# Designing a nanobody against bS20: what the helices and loop ask for

The target is the small ribosomal subunit protein bS20 from bacteria, a protein that binds 16S ribosomal RNA. Its sequence may be one domain of the whole.

Target sequence: MPHIPVHPSAEKRHRQSEKRYAHNHAIKSRAHTAVKQALEAIGGTDRAAAELAMREAEKVLSKAASKGTIPRNTVSRRISRIAIRFHKAHGAAEA

The site has helical stretches on either side of a short loop. The helices offer T33, A34, Q37, E40, A41, A48, A49, L52, A53 and E56; the loop offers T45 and D46. It is a mixture of small greasy surface, polar groups and acids.

The binder is a nanobody, numbered here sequentially along its chain.

Starting binder: DVQLVESGGGLVQPGGSLRLSCAASESIFSGNTMAWYRQGPGEQRELVAVIYPNGYALYADSVKGRFTISRDNAKNMVYLLMSNLRPEDTAVYYCNRDPDAPWGQGTQVTVSS

This is the structural model for those sequences.
Amino acid sequence: MPHIPVHPSAEKRHRQSEKRYAHNHAIKSRAHTAVKQALEAIGGTDRAAAELAMREAEKVLSKAASKGTIPRNTVSRRISRIAIRFHKAHGAAEA
Amino acid sequence: DVQLVESGGGLVQPGGSLRLSCAASESIFSGNTMAWYRQGPGEQRELVAVIYPNGYALYADSVKGRFTISRDNAKNMVYLLMSNLRPEDTAVYYCNRDPDAPWGQGTQVTVSS
């Protein structure tokens, strides 16, 4: 279906702004989900599943920092907190 | 008695596809995260993929982009669609909710020319 723009320049800028906002929202939402899933997995008994979820959260958070979607200091604190919780629950080097 | 039954394995050529199935008891499956694991010849069992009750999935790096885990909560079934199979994917595949739960017999996947 053809689009009939009223003010092409303004409409183009508006469409690009909505696209950028939606993209940033998706990155933030994925980061929040990944962190939540990592913390839930760390609370469970499956060390391998917890490690996988933690590494996914680290990857997603690092991407959000790289894109400027989440401040880098916030990302660093969240990654550190997740890693500390993982090691407390699963990563004690007993031998 | 029987808590987990894996099936769908077989012999396949490199680049081929297989779909594994896991029938789980209600007590193992309902409300729980489910996962596929595999154990290759002379190797330790390793996690392949995880699927949460809401369908959110995570994958080991070695299979990401090639394997798809899914679940059917109405039937207590977990699936693993394996695509672009490689010889290093050769293993016995197991499903479970966690490593402390009883294991099934697994299903053998062999990728060879």
């Amino acid at each position: 279906m053809p689009h009939i723009p009223v003010h092409p320049s303004a409409e183009k800028r508006h469409r690009q702004s909505e696209k950028r906002y939606a993209h940033n929202h998706a990155i933030k939402s994925r980061a929040h989900t990944a962190v939540k899933q990592a913390l839930e997995a760390i609370g469970g008994t499956d060390r391998a599943a917890a490690e996988l979820a933690m590494r996914e959260a680290e990857k997603v958070l690092s991407k959000a920092a790289s894109k400027g979607t989440i401040p880098r200091n916030t990302v660093s604190r969240r990654i550190s907190r997740i890693a500390i919780r993982f090691h407390k629950a699963h990563g004690a080097a007993e031998a | 008695d029987v808590q987990l039954v894996e099936s769908g394995g077989g012999l396949v050529q490199p680049g081929g596809s297989l779909r594994l199935s896991c029938a789980a008891s209600e007590s193992i499956f309902s409300g729980n995260t489910m996962a596929w694991y595999r154990q290759g010849p002379g190797e330790q069992r390793e996690l392949v993929a995880v699927i949460y009750p809401n369908g959110y999935a995570l994958y080991a790096d070695s299979v990401k982009g090639r394997f798809t885990i899914s679940r059917d909560n109405a039937k207590n079934m977990v699936y693993l669609l394996m695509s672009n199979l490689r010889p290093e994917d050769t293993a016995v595949y197991y499903c479970n909710r966690d490593p402390d739960a009883p294991w099934g017999q697994g299903t053998q996947v062999t990728v060879s020319s």

At the start, the binder's framework Y37 hydrogen-bonds to target D46, and its L47 rests against target A48, A49 and L52. No laboratory data enter this account: structures and outcomes alike are computed predictions.

## CDR2 against the helices

Problem: Binder L58 nestles against target L52, A53 and E56, while binder N54 only grazes target Q37. Would the substitutions N54L/L58M suit these helices better?

Solution: This candidate ranks worse, so the starting design remains the running best. The model finds no dependable placement for L54 or M58. Possibly a greasy L54 gains little beside polar Q37, but the pair cannot be separated.

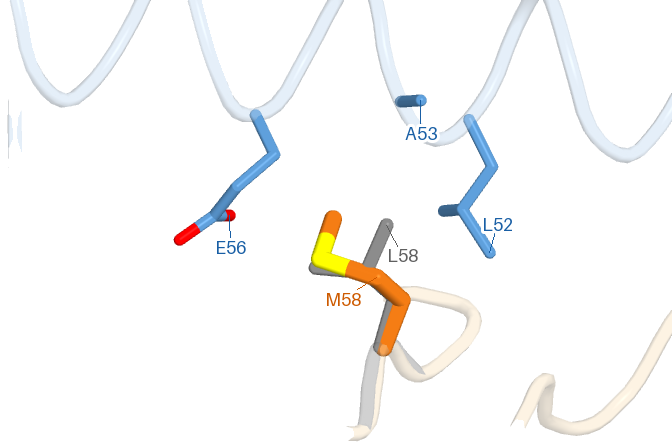
L58M beside target L52, A53 and E56, with the old side chain gray, the new one orange, the target's residues blue, and the variant laid onto the earlier design's pose. The close-ups each come from a single predicted structure, whose polar contacts are dashed; the text follows the consensus of the predictions, so the two can differ.

Problem: Binder Y52 lies against target Q37, and L58 covers L52, A53 and E56. What happens with Y52T/L58W, one side chain smaller and the other larger?

Solution: The candidate comes out behind in the prediction, and the running best stands. Neither new residue settles into a reliable position. T52 gives up an aromatic ring and W58 is much bulkier than leucine; either could disturb the fit.

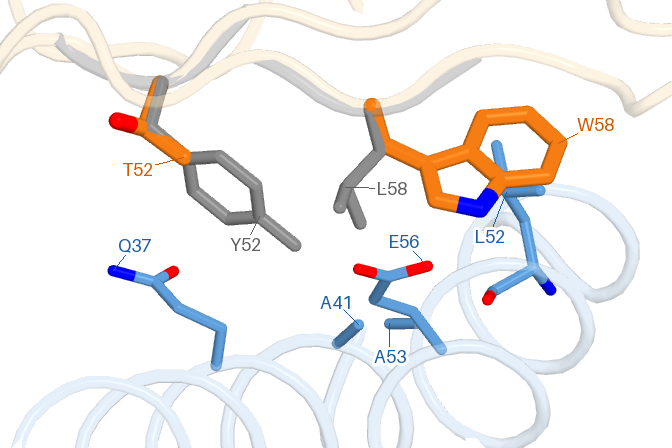
L58W and Y52T near target Q37, A41, L52, A53 and E56, with the variant laid onto the earlier design's pose.

Problem: Can the same two positions do without large side chains? Y52A/L58G trims both the residue facing target Q37 and the one facing L52, A53 and E56.

Solution: The modelled interaction gets weaker, and the substitutions are not kept. A52 and G58 have no trustworthy pose. The likely reason is lost surface, since alanine and glycine have little or nothing to offer the helices.

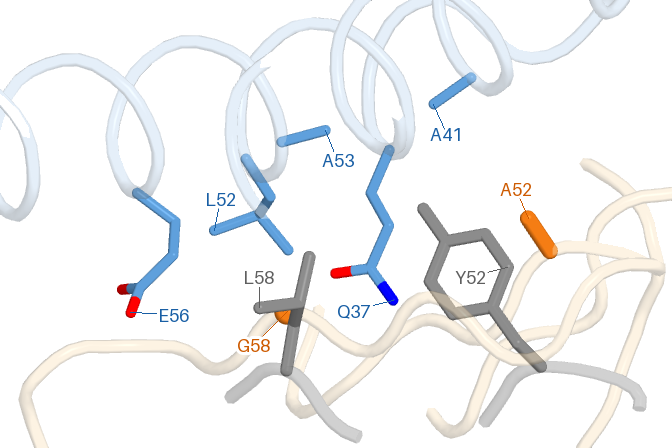
L58G and Y52A near target Q37, A41, L52, A53 and E56.

## CDR3 at the loop

Problem: Binder P99 sits against target D46, and its neighbour D98 makes only slight contact with T45 and D46. Does D98T/P99Y serve the loop better?

Solution: It is predicted to bind more weakly than the running best, which is unchanged. The model cannot place T98 or Y99 with confidence. Tyrosine is far larger than proline and may crowd the loop.

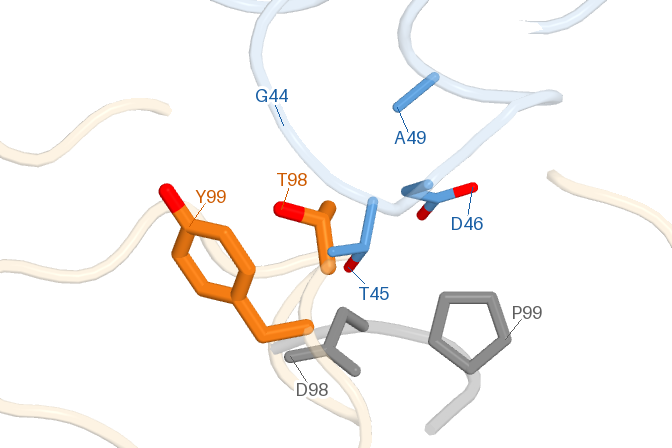
D98T and P99Y near target G44, T45, D46 and A49, with the variant laid onto the earlier design's pose.

## CDR2 and CDR3 together

Problem: Y52H/P99G changes both loops at once. The old tyrosine meets target Q37 and the old proline meets target D46; can histidine and glycine take over?

Solution: This candidate ranks worse and is set aside. Neither replacement has a dependable position in the model. Glycine has no side chain to hold against D46, which may be part of the loss.

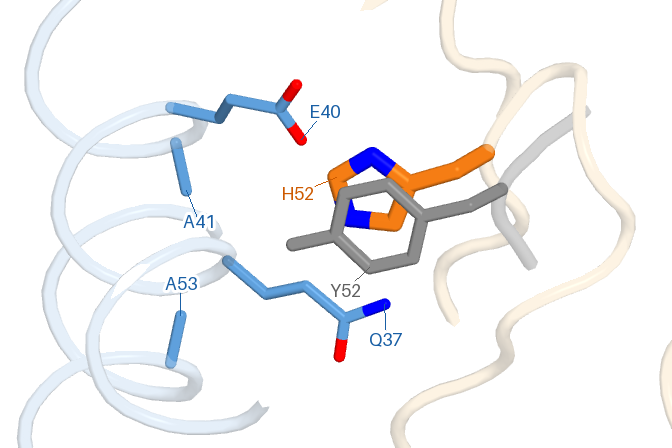
Y52H near target Q37, E40, A41 and A53.

Problem: Binder Y56 leans on target Q37, and P99 on target D46. Is it worth trading the ring for a leucine and adding a positive charge, as Y56L/P99R?

Solution: The prediction comes out level with the running best, so nothing is carried forward. R99 stays against D46 and adds a salt bridge, while L56 keeps only a trace of contact with Q37. The close approach of binder K64 to target K59, two like charges, also disappears. Perhaps the gain in charge pairing offsets the lost ring contact.

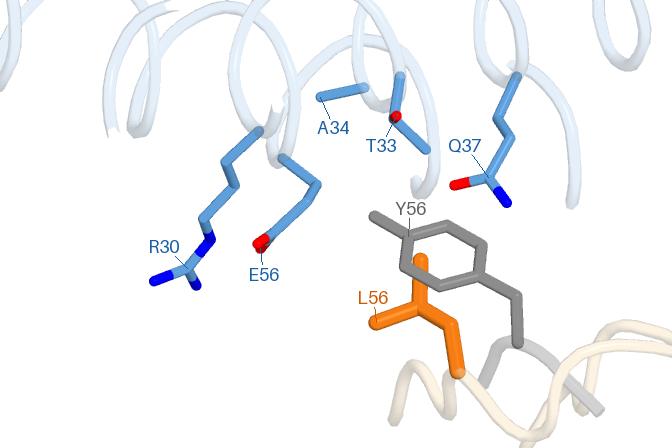
Y56L near target R30, T33, A34, Q37 and E56.

Problem: How exacting are the greasy contacts? L58I/P99I puts isoleucine both where leucine meets target L52, A53 and E56 and where proline meets D46.

Solution: It is predicted to weaken binding, and the running best holds. Both isoleucines lack a reliable pose. At 99, a greasy side chain facing an acid is a plausible liability, though the pair leaves the cause open.

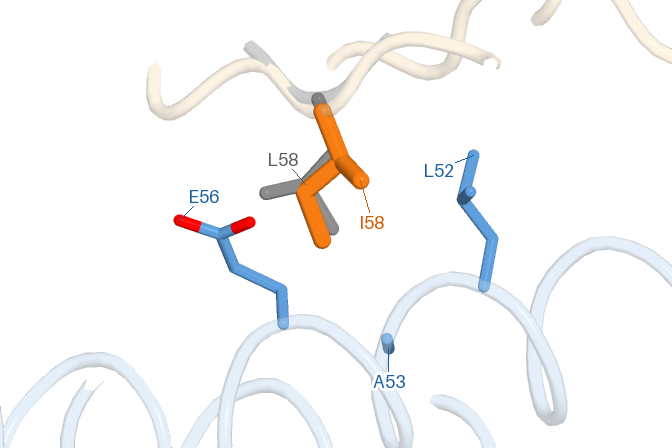
L58I near target L52, A53 and E56.

Problem: Could aromatic residues grip the loop? P99F/D100Y replaces the proline against target D46 and an aspartate that just reaches target T45.

Solution: The candidate falls behind in the prediction and is dropped. No confident arrangement emerges for F99 or Y100. Two bulky rings side by side may be more than this small loop can accommodate.

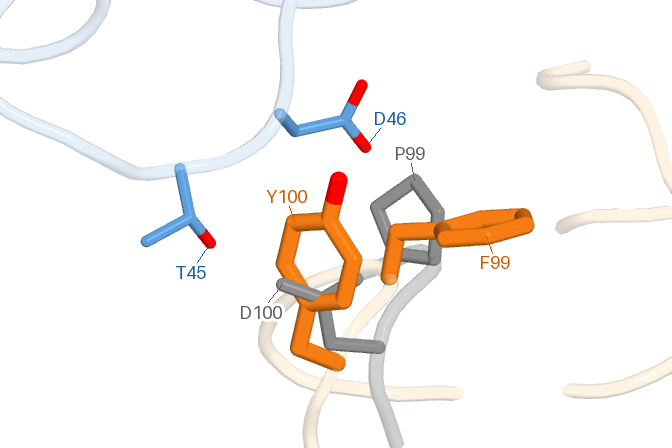
P99F and D100Y near target T45 and D46.

Problem: Y56S/D98L removes a ring that rests on target Q37 and turns an acid lightly touching T45 and D46 into a greasy residue. Does the site accept that?

Solution: It ranks worse, leaving the running best in place. S56 and L98 are both poorly defined in the model. Serine is too small to replace the tyrosine's surface, a likely contributor.

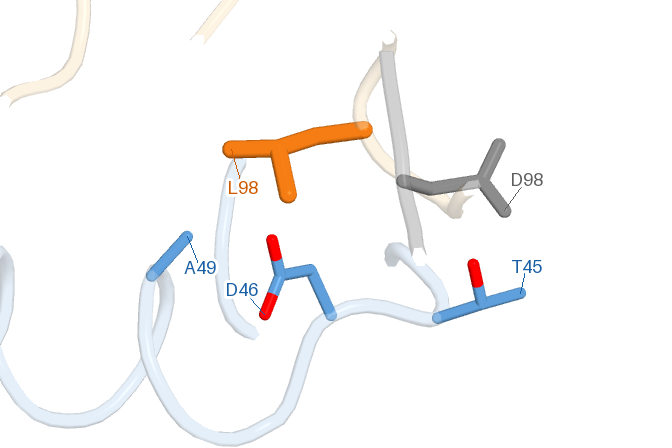
D98L near target T45, D46 and A49, with the variant laid onto the earlier design's pose.

Problem: What do a shorter greasy residue and a reversed charge do together? L58V/D100R alters the contact with target L52, A53 and E56 and the slight one with T45.

Solution: The modelled interaction weakens, and neither substitution is retained. The model is unsure where V58 and R100 go. Valine is smaller than leucine and may fill less of the helix surface, but R100 could also be responsible.

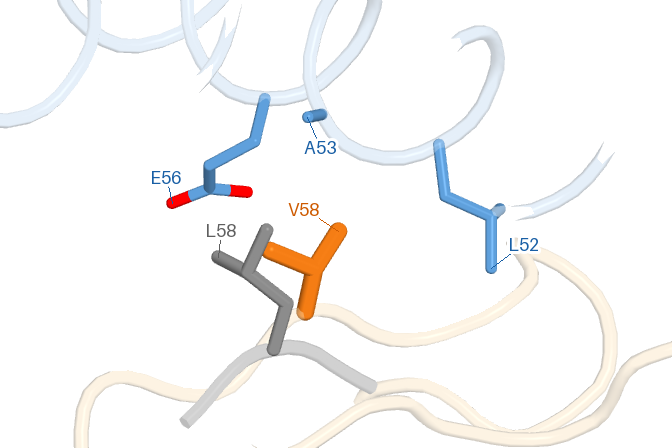
L58V near target L52, A53 and E56.

## Position 52 and the start of CDR3

Problem: Y52F/D98G makes two reductions: a tyrosine on target Q37 loses its hydroxyl, and an aspartate skimming T45 and D46 loses its side chain. Is either group missed?

Solution: The candidate ranks better and becomes the running best. F52 now touches target E40 and A41 as well as Q37, G98 keeps its light contact, and binder Y37 adds contact with D46. A less polar ring may suit A41, and removing an acid near D46 may ease repulsion; the credit stays shared.

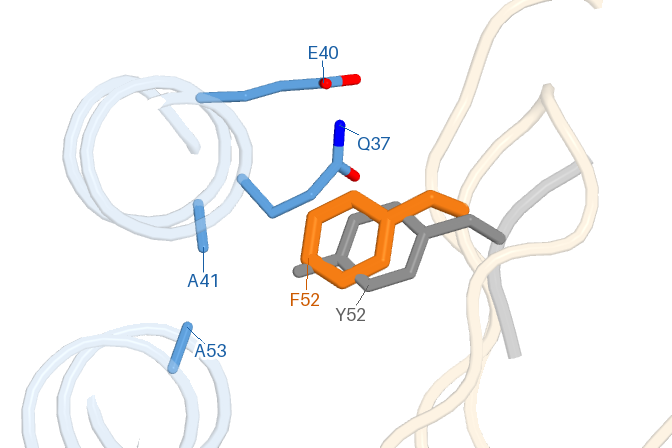
Y52F near target Q37, E40, A41 and A53.

## The end of CDR3

Problem: With G98 in the running best only brushing T45 and D46, and binder A101 touching nothing steadily, would two acids help? The candidate is G98D/A101D.

Solution: It is predicted to bind more weakly, so G98 and A101 stay. D98 does gain a hydrogen bond to target T45, while D101 finds no steady partner. Extra negative charge near D46 may outweigh that bond.

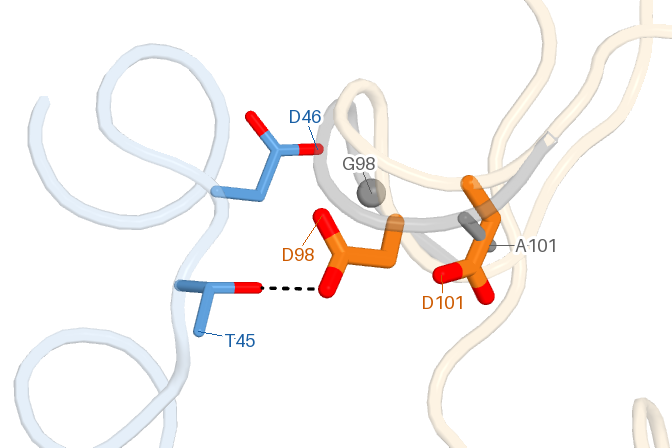
G98D and A101D near target T45 and D46.

Problem: P99N/A101D tries a polar residue against target D46, again with an acid at the otherwise idle position 101. Does the combination work?

Solution: This one ranks far worse, and the running best is untouched. Neither N99 nor D101 has a credible pose. The added acid is a reasonable suspect, as in the previous candidate, but N99 changes here too.

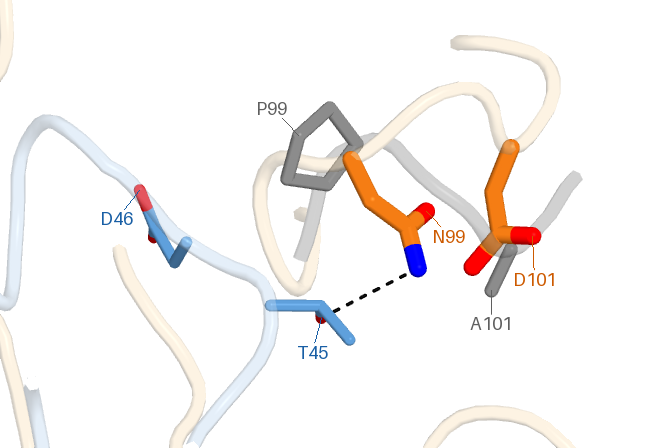
P99N and A101D near target T45 and D46.

## Around T45 and the neighbouring helix

Problem: In the running best, binder D100 hydrogen-bonds to target T45 and L58 covers L52, A53 and E56. Can L58I/D100Y preserve both?

Solution: It comes out behind and is not adopted. I58 keeps all three contacts, but Y100 has only a faint touch on T45 and no hydrogen bond. Binder Y37 also loses its contact with D46, though binder D61 gains a salt bridge with target K59. The weaker hold on the loop is the likelier explanation.

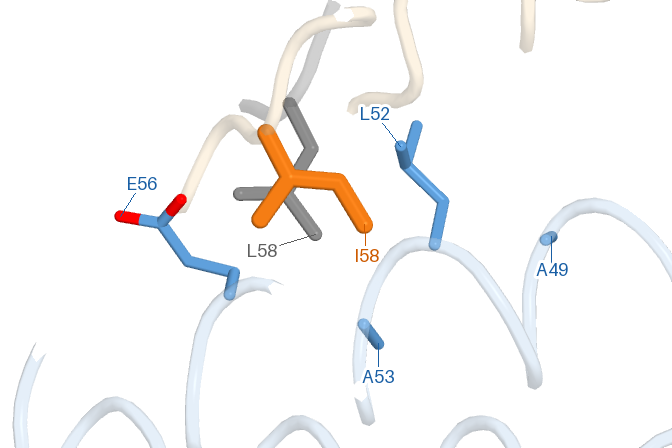
L58I near target A49, L52, A53 and E56.

Problem: Binder Y59 lightly meets target L52, and G98 lightly meets T45 and D46. Would Y59W/G98K, a larger ring plus a positive charge, do more?

Solution: The candidate ranks far worse, and the running best carries on. W59 still touches L52 only lightly, and K98 keeps a slight contact with T45 but loses D46. These contacts are too similar to explain so large a drop.

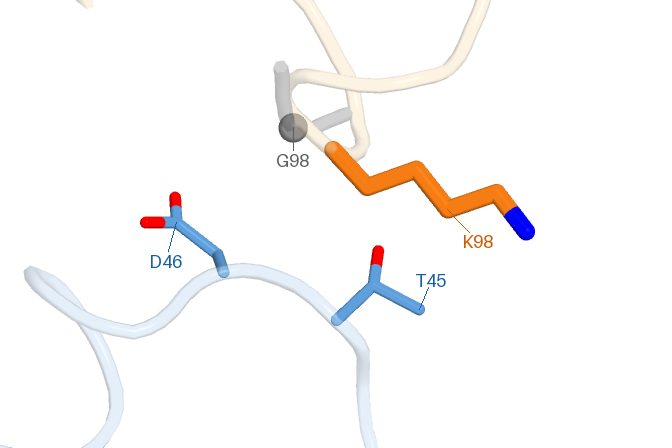
G98K near target T45 and D46.

Problem: P99N/D100R revisits the loop, replacing the proline beside target D46 and the aspartate that hydrogen-bonds to T45. Does it hold on to those partners?

Solution: It is predicted to bind far more tightly and becomes the new running best. N99 stays against D46, R100 keeps the hydrogen bond and contact with T45, and the backbone of G98 adds another hydrogen bond to T45. Exchanging an acid for a base near D46 probably helps, though N99 may share the credit.

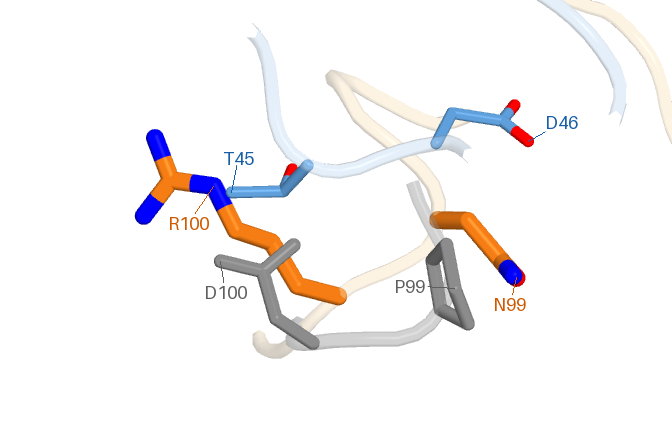
P99N and D100R near target T45 and D46.

## What this target wants from a binder

The last candidate is the best overall. It ranks far better than the start, with a moderately confident predicted interface.

Final binder: DVQLVESGGGLVQPGGSLRLSCAASESIFSGNTMAWYRQGPGEQRELVAVIFPNGYALYADSVKGRFTISRDNAKNMVYLLMSNLRPEDTAVYYCNRGNRAPWGQGTQVTVSS

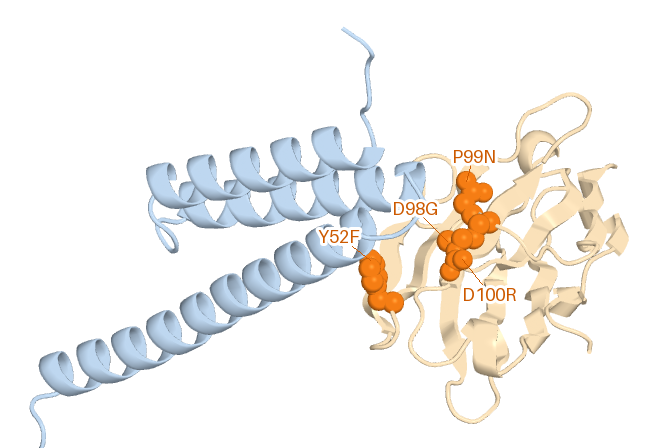
The whole final complex, with the target pale blue, the binder pale orange and the side chains that differ from the start shown as orange spheres.

Along the helices, the predictions favor leucine at 58: methionine, tryptophan, glycine, valine and isoleucine all appear in weaker candidates, though always beside a second change. Position 52 favors a flat aromatic ring, with phenylalanine in the best design and threonine, alanine and histidine in poorer ones. Y56, now against T33 and Q37, seems worth keeping, although leucine there drew level when paired with R99. Framework Y37 and L47 were never varied, but they supply contacts to D46 and to A48 and A49.

At the loop, the predictions favor a slim G98, a polar N99 and a basic R100 around T45 and D46. These preferences depend on context: N99 failed beside D101, and R100 failed beside V58 in the original background. Bulky or greasy residues at 99 and tyrosine at 100 are best avoided, as is an acid at 101. Positive charge is no cure-all either, since the candidate with K98 fared badly.